Nanobody mutations against a DUF2188 domain-containing protein

Target, the DUF2188 domain-containing protein from Caulobacterales: MRNPPDRLTFTVTRDRDQWAVEHLGEHSEHSRDRNEVLAAANRLARKATDAGQACQVRMSGQVGYFS

Starting nanobody binder, numbered sequentially: QVQLQESGGGLVAAGGSLRLSCAASGNIRSINIVGWYRQAPGKERELVASINSGGGTNYADSVKGRFTISRDNAKNTVYLAMASLKPEDTAVYYCAASLVVFDDDYPLYPPAMAYWGQGTQVTVSS

A model of the two together, with the target as the first chain:
């Protein structure tokens, strides 16, 4: 697993019984619906990208995966 | 701002071919994956094909062997070459771009996409 060193990172991860966006050690945008949190992470990353900053969104905390 | 502009849609007879284009402009350096999605009336938007920054591709089972996704980095454009078209391929086709970095094979459901084009209609007549 590689960790890109030079980009802002917004991570969709578990925080207790919810999903959240983690950025710089802080959690926000909590929801039980992972897709809502992913949408929030994308919104934050779009804002950074539009401001000219390199960024990425990571998915973490996956347990069992169904399409 | 990132903007995605689709083109190349239209009417085509069954068995025919079309090539869709998705031109990207703006601050595009963070885009890791570009995908084509489609949505037929009354149905959910579904992934058709995707291409990542390393050139890896993925296709929906329903289009494998008939559709080819490709990229021209000099033009910041992603293409979807569609061959052997069927009436079932009739839909609005959308280009979308993702900022997500996946460690494993991961379905690119619509919420994973940060930017969307306006869509281009493809109609395949029987």
């Amino acid at each position: 697993m590689r960790n890109p060193p030079d980009r802002l990172t917004f991570t969709v991860t578990r925080d207790r019984d919810q999903w959240a966006v983690e950025h710089l050690g802080e959690h926000s945008e909590h929801s039980r619906d992972r897709n809502e949190v992913l949408a929030a992470a994308n919104r934050l990353a779009r804002k950074a990208t539009d401001a000219g900053q390199a960024c990425q969104v990571r998915m973490s905390g996956q347990v069992g995966y169904f399409s | 701002q990132v903007q995605l502009q689709e083109s190349g849609g239209g009417l085509v007879a069954a068995g025919g071919s079309l090539r869709l284009s998705c031109a990207a402009s703006g601050n595009i350096r963070s885009i890791n994956i570009v995908g084509w999605y489609r949505q037929a009336p009354g149905k959910e938007r579904e992934l058709v094909a995707s291409i990542n920054s390393g050139g890896g591709t993925n296709y929906a089972d329903s289009v494998k062997g008939r559709f080819t996704i490709s990229r021209d980095n000099a033009k910041n454009t992603v293409y979807l070459a569609m061959a052997s078209l069927k009436p079932e391929d009739t839909a609005v086709y959308y280009c979308a771009a993702s900022l997500v970095v996946f460690d494993d094979d991961y379905p690119l459901y619509p919420p994973a996409m940060a930017y969307w084009g306006q869509g281009t209609q493809v109609t395949v007549s029987s």

All structures and binding changes described here were predicted by computation, and none was measured.

1. According to the prediction, R29S/S30V made the binder worse at holding the target. In CDR1, Arg29 and Ser30 had hydrogen-bonded to the backbone of target Gly52 and Cys55, respectively. The mutant had no reliable pose. Valine lacks serine's hydroxyl, a possible cause, but neither mutation was tested alone.

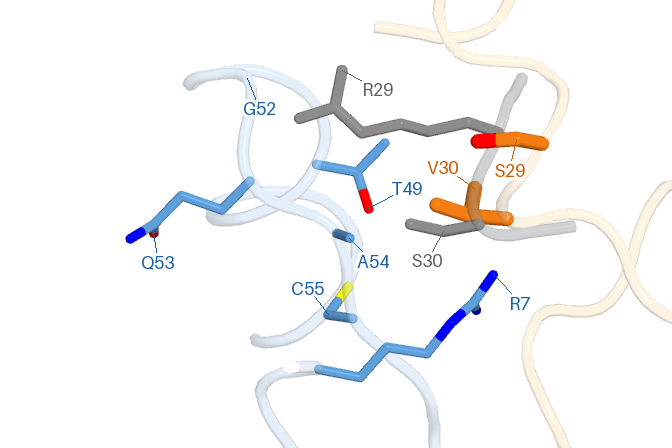
R29S/S30V near target Gly52 and Cys55, with old side chains in gray, new ones in orange and target residues in blue. Only one of the repeated predictions is pictured each time, with dashes for its possible hydrogen bonds; only those that persist from model to model count as bonds in the text.

2. Under R29F/P111G, predicted affinity hardly moved, and the starting design remained the template. Phe29 exchanged arginine's hydrogen bond for packing along the target's Gly52–Ala54 loop. In CDR3, Gly111 kept the backbone bond to target Asn42 but lost proline's contact with target Asn35. Gains and losses may have cancelled.

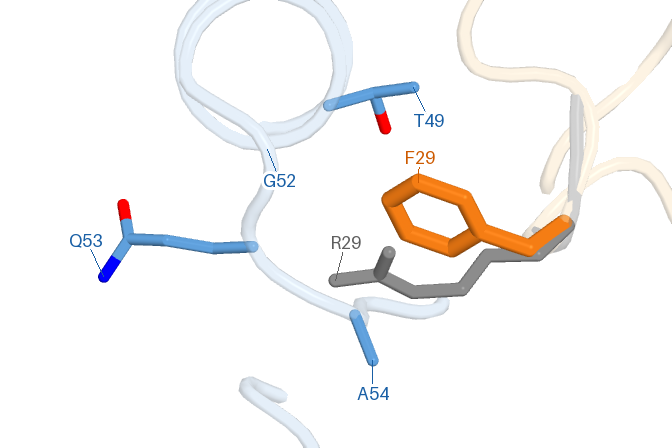
R29F beside target Gly52, Gln53 and Ala54.

3. With R29D/V100M in place, the binder roughly matched the template in the model and was not adopted. Asp29 lost the bond to target Gly52 and only grazed target Arg7. Met100 in CDR3 reached beyond target Val57 to Leu38 and Met59, a hydrophobic patch, without net benefit.

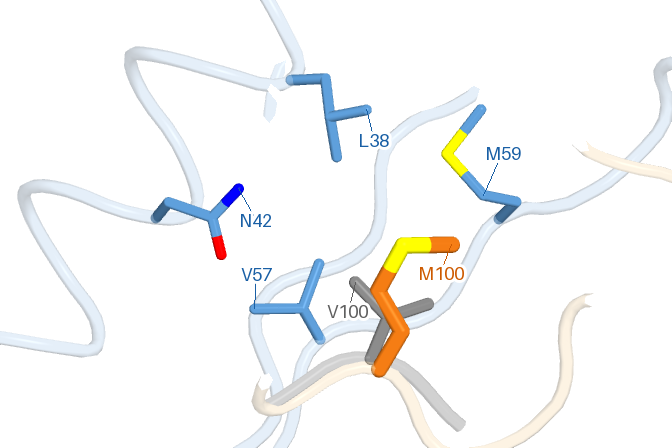
V100M among target Leu38, Val57 and Met59.

4. L99Y/Y109N was predicted to make the binder better at holding the target, and became the template. Leu99 in CDR3 had packed against target Ala45 and paired backbones with target Val57. Tyr99 kept both contacts, added packing on target Arg46, Cys55 and Val57, and hydrogen-bonded to target Thr49. Asn109 gave up tyrosine's contact with target Ser67. The larger ring bridging the target's helix and strand was the likelier source of the gain, though it was not isolated.

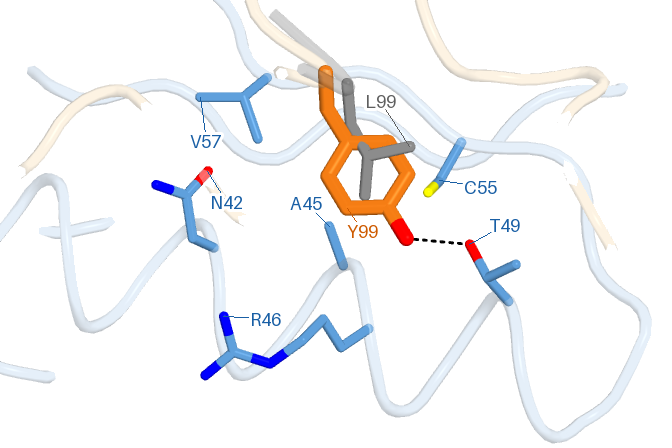
L99Y amid target Ala45, Arg46, Thr49, Cys55 and Val57.

5. Under Y106F/P111L, computed affinity moved downward, so both mutations were dropped. Phe106 in CDR3 lost tyrosine's packing on target Met59. Leu111 still touched target Asn35 but no longer made the backbone bond to target Asn42. Either loss could have mattered.

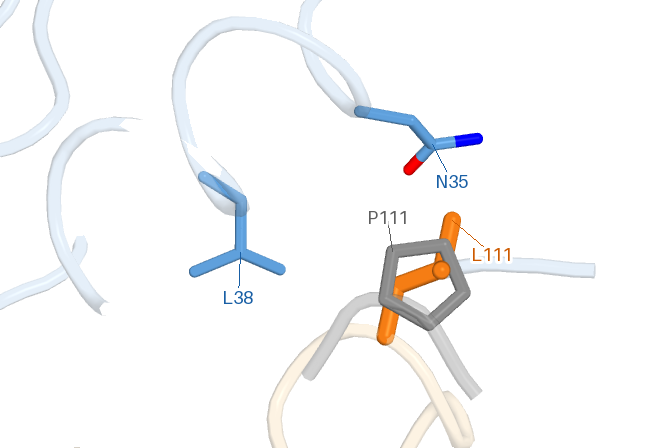
P111L near target Asn35 and Leu38.

6. With Y99T/A112P in place, the modelled binder fell far short of the template and had no dependable pose. Threonine was probably too small to replace Tyr99's broad packing. Proline, which restricts the backbone, may also have disturbed the hydrogen bond from Ala112 in CDR3 to target Asn42.

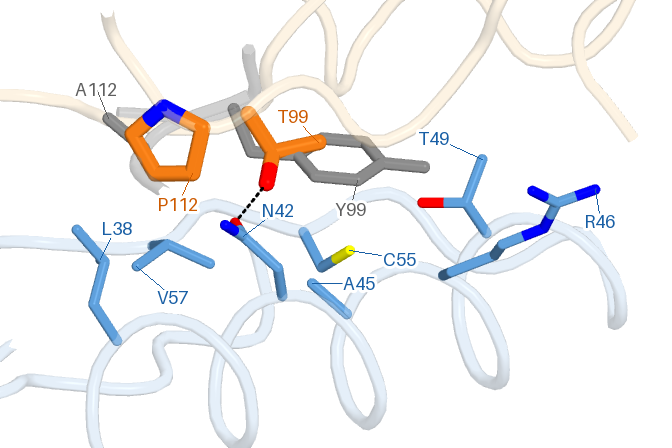
Y99T/A112P with target Asn42, Ala45, Arg46 and Val57.

7. The prediction for S30L/A112E was a much weaker hold on the target, and the template stood. Ser30 had packed on target Cys55 and bonded to its backbone, while Ala112 had bonded to target Asn42. No credible complex emerged. As in mutant 1, a hydrophobic replacement for Ser30 accompanied a loss, although the glutamate could also have been responsible.

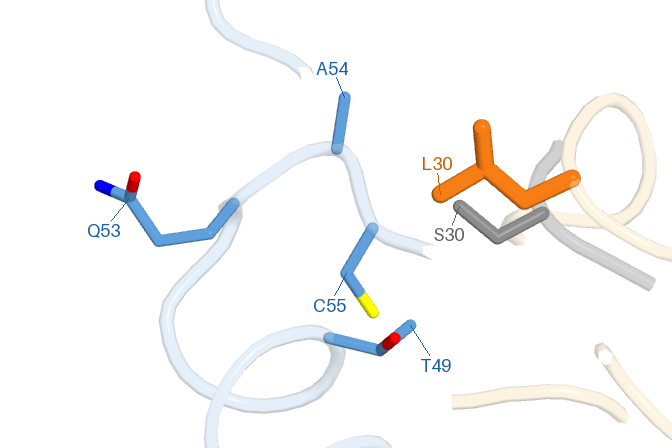
S30L near target Thr49 and Cys55.

8. Under A112V/M113S/A114D, expected affinity dropped sharply, and the mutant was discarded. All three CDR3 residues had lain by target Asn42, Met113 only marginally, and Ala114 had made a backbone bond to target Arg46. Without a trustworthy new pose, the loss could not be traced to any one mutation.

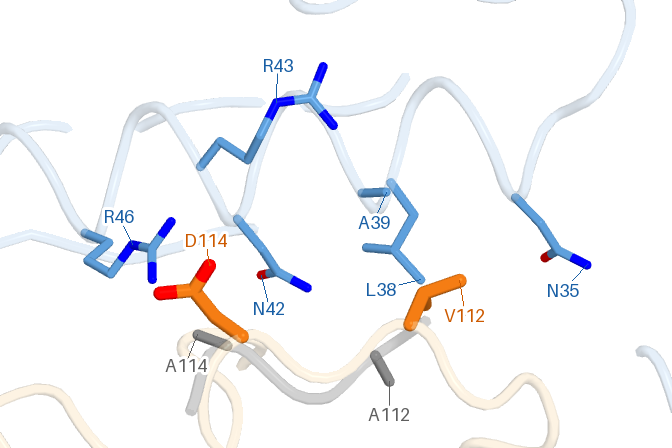
A112V and A114D near target Leu38, Asn42 and Arg46.

9. With V100I/V101I in place, the binder outperformed the template in the prediction and replaced it. Ile100 extended valine's packing from target Val57 to Met59. Ile101 retained the contact with target Gln56 and the backbone pairing with target Val57, and also reached target Arg58. Isoleucine shares valine's strand-favoring branched shape, so its extra carbon plausibly added contact without upsetting the pairing.

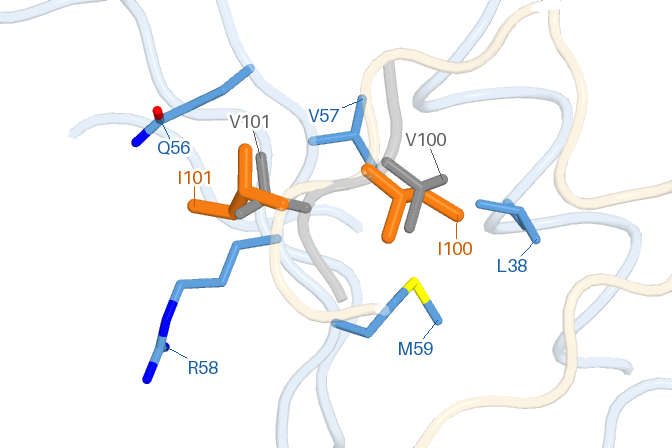
V100I/V101I along target Gln56, Val57, Arg58 and Met59.

10. According to the model, R29L improved the binder's hold, and it was carried forward. Arg29 by then only brushed target Arg7 and Ala54, and Leu29 made no lasting contact. The contacts did not explain the gain, though removing a positive charge near target Arg7 may have helped.

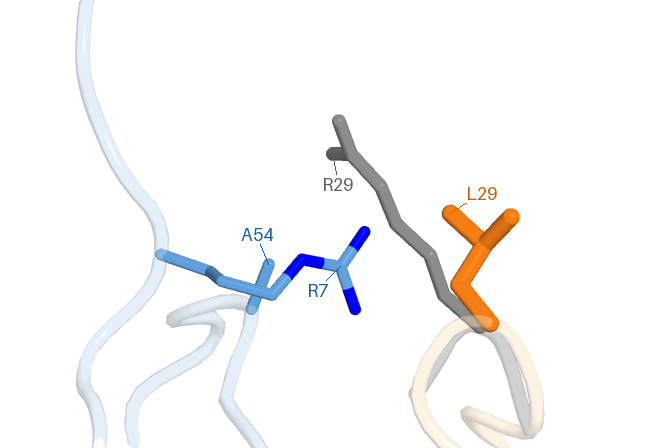
R29L near target Arg7 and Ala54.

11. Under N32R/A112D/A114V, predicted affinity moved upward, giving a new template. Asn32 in CDR1 had made no stable contact, whereas Arg32 packed on target Arg7 and Gln56 and hydrogen-bonded to the latter, despite the nearby like charge. Ala112 had only skimmed target Leu38 and Asn42, but Asp112 formed a salt bridge with target Arg34. Val114 stayed on target Asn42 and lost the backbone bond to target Arg46. The pose shifted, settling Leu29 against target Thr49, Gly52 and Ala54, while Tyr99 lost its bond to target Thr49 and its packing on target Cys55. The credit could not be divided from this mutant alone.

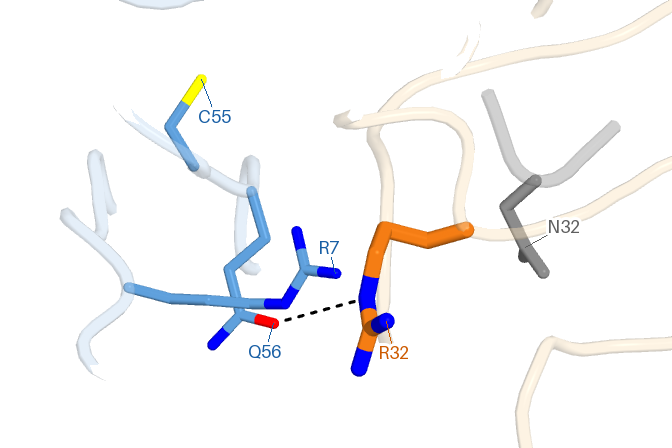
N32R beside target Arg7 and Gln56.

12. With I101V/F102W in place, the binder underperformed the template in the calculation and was set aside. Val101 still packed on target Gln56 and Arg58, but of the backbone bonds Ile101 now made with target Val57 and Met59, it kept only the first. Phe102 in CDR3 had lightly touched target Met59, and Trp102 found no steady partner. Shorter strand pairing may have explained the decline.

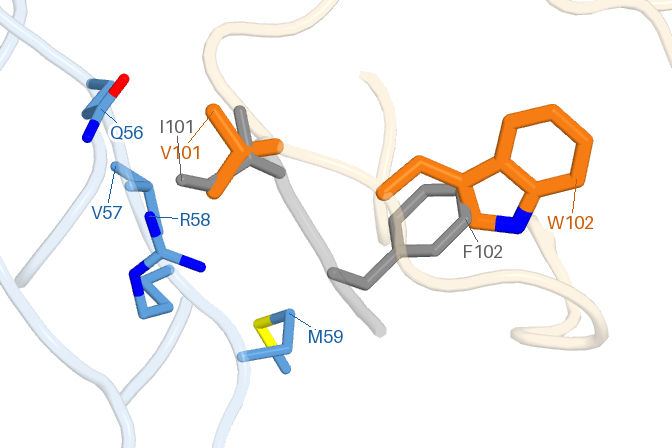
I101V/F102W along target Gln56 to Met59.

13. I101K was predicted to leave the binder far worse at holding the target, and was not kept. No convincing pose remained. Ile101 had rested against target Gln56 and Arg58, so lysine probably brought a repelling charge close to that arginine while giving up a shape suited to strand pairing.

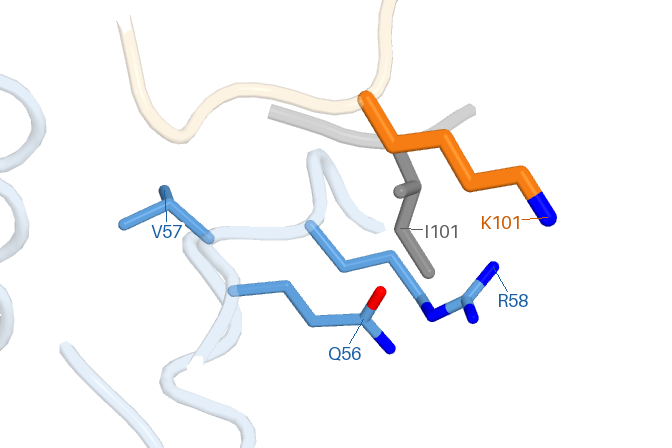
I101K beside target Gln56, Val57 and Arg58.

14. Under R32L/I101R, modelled affinity fell steeply, leaving the template unchanged and the mutant's pose uncertain. Leucine could not reproduce Arg32's side-chain hydrogen bond to target Gln56. Arg101 again put a positive charge where isoleucine had met target Arg58, which, judging from mutant 13, might have been enough alone.

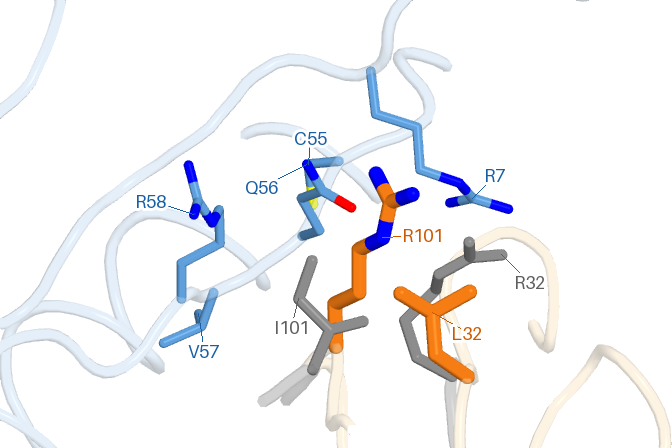
R32L/I101R with target Arg7, Gln56 and Arg58.

15. With D112N in place, the binder trailed far behind the template in the prediction and was rejected. It could not be placed reliably on the target. Asparagine is about the size of aspartate but neutral, which pointed to the salt bridge with target Arg34 as a key contact. Charge may not have been sufficient, since glutamate had appeared here in mutant 7, albeit with S30L and on an earlier template.

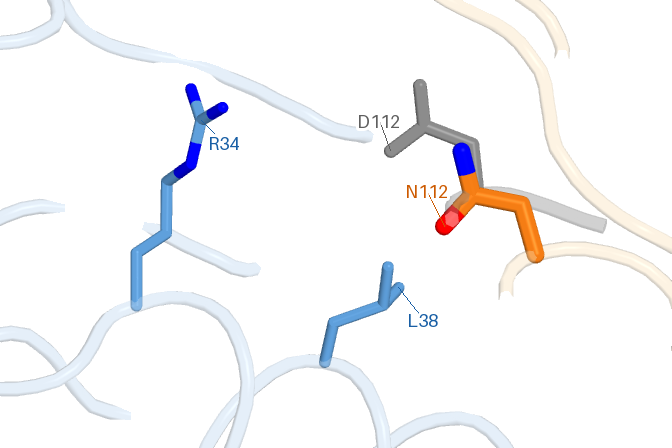
D112N near target Arg34 and Leu38.

16. According to the prediction, L29R/R32N/Y99F greatly weakened the binder's hold, so the template stayed. Arg29 kept the backbone bond to target Arg7 and packing on target Ala54, but lost target Thr49 and Gly52. Asn32 merely grazed target Cys55 and Gln56. Phe99 still packed extensively, yet farther along the loop Tyr106's hydrogen bond and Asp112's salt bridge to target Arg34 both disappeared. Those distant losses may have counted more than the missing hydroxyl.

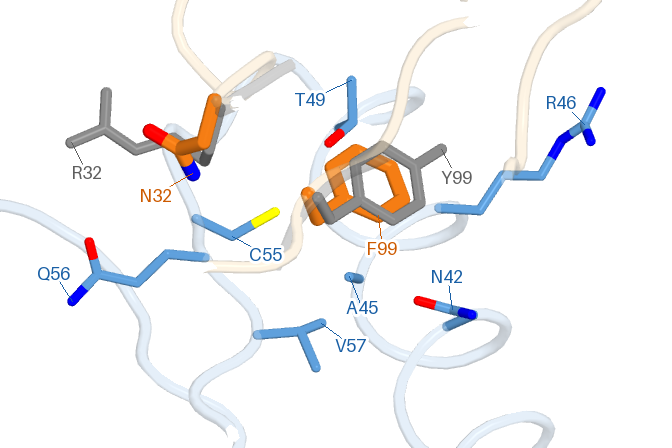
R32N and Y99F with target Ala45, Arg46, Cys55, Gln56 and Val57.

17. Under I100M, computed affinity stayed about level, and Ile100 was retained. Methionine kept the contact with target Met59 and traded target Val57 for Leu38. As in mutant 3, the hydrophobic patch appeared to accept the longer side chain without rewarding it.

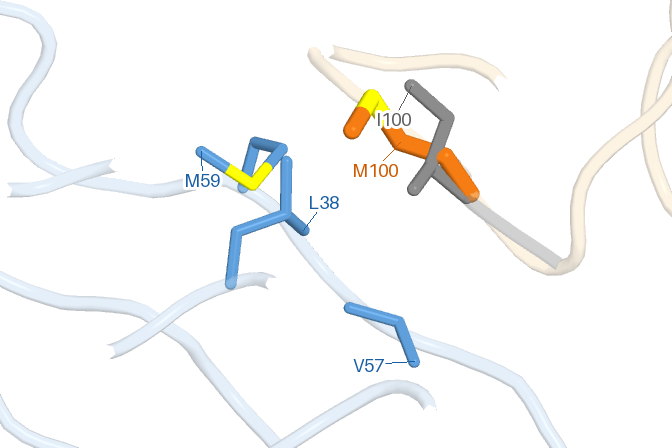
I100M among target Leu38, Val57 and Met59.

The best design was mutant 11, carrying R29L/N32R/L99Y/V100I/V101I/Y109N/A112D/A114V. It was predicted to bind far better than the starting nanobody, with a confidently modelled interface.

Final sequence: QVQLQESGGGLVAAGGSLRLSCAASGNILSIRIVGWYRQAPGKERELVASINSGGGTNYADSVKGRFTISRDNAKNTVYLAMASLKPEDTAVYYCAASYIIFDDDYPLNPPDMVYWGQGTQVTVSS

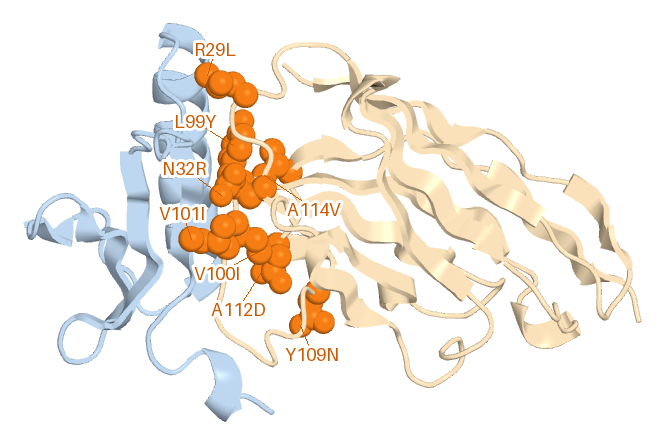
The final complex, with the target in pale blue, the binder in pale orange and side chains that differ from the start as orange spheres.

For this target, the predictions favored a CDR3 that paired backbones with the target's Gln56–Met59 strand and packed against the adjacent helix. They favored a large ring at binder position 99, with tyrosine covering target Asn42, Ala45, Arg46 and Val57. Position 100 suited a hydrophobic side chain, either isoleucine or methionine, and position 101 suited isoleucine beside target Arg58. Asp112 supplied the negative charge for target Arg34, which Tyr106 also hydrogen-bonded. In CDR1, the preferred set was Leu29 against the target's Gly52 loop, a small polar Ser30 bonding to target Thr49 and Cys55, and Arg32 reaching target Gln56.

The clearest predicted penalties came from a positive charge at binder position 101 and from neutralizing Asp112. Replacing Ser30 with a hydrophobic residue, shrinking Tyr99 to threonine and removing Arg32 also looked unfavorable, but each was seen only alongside other mutations.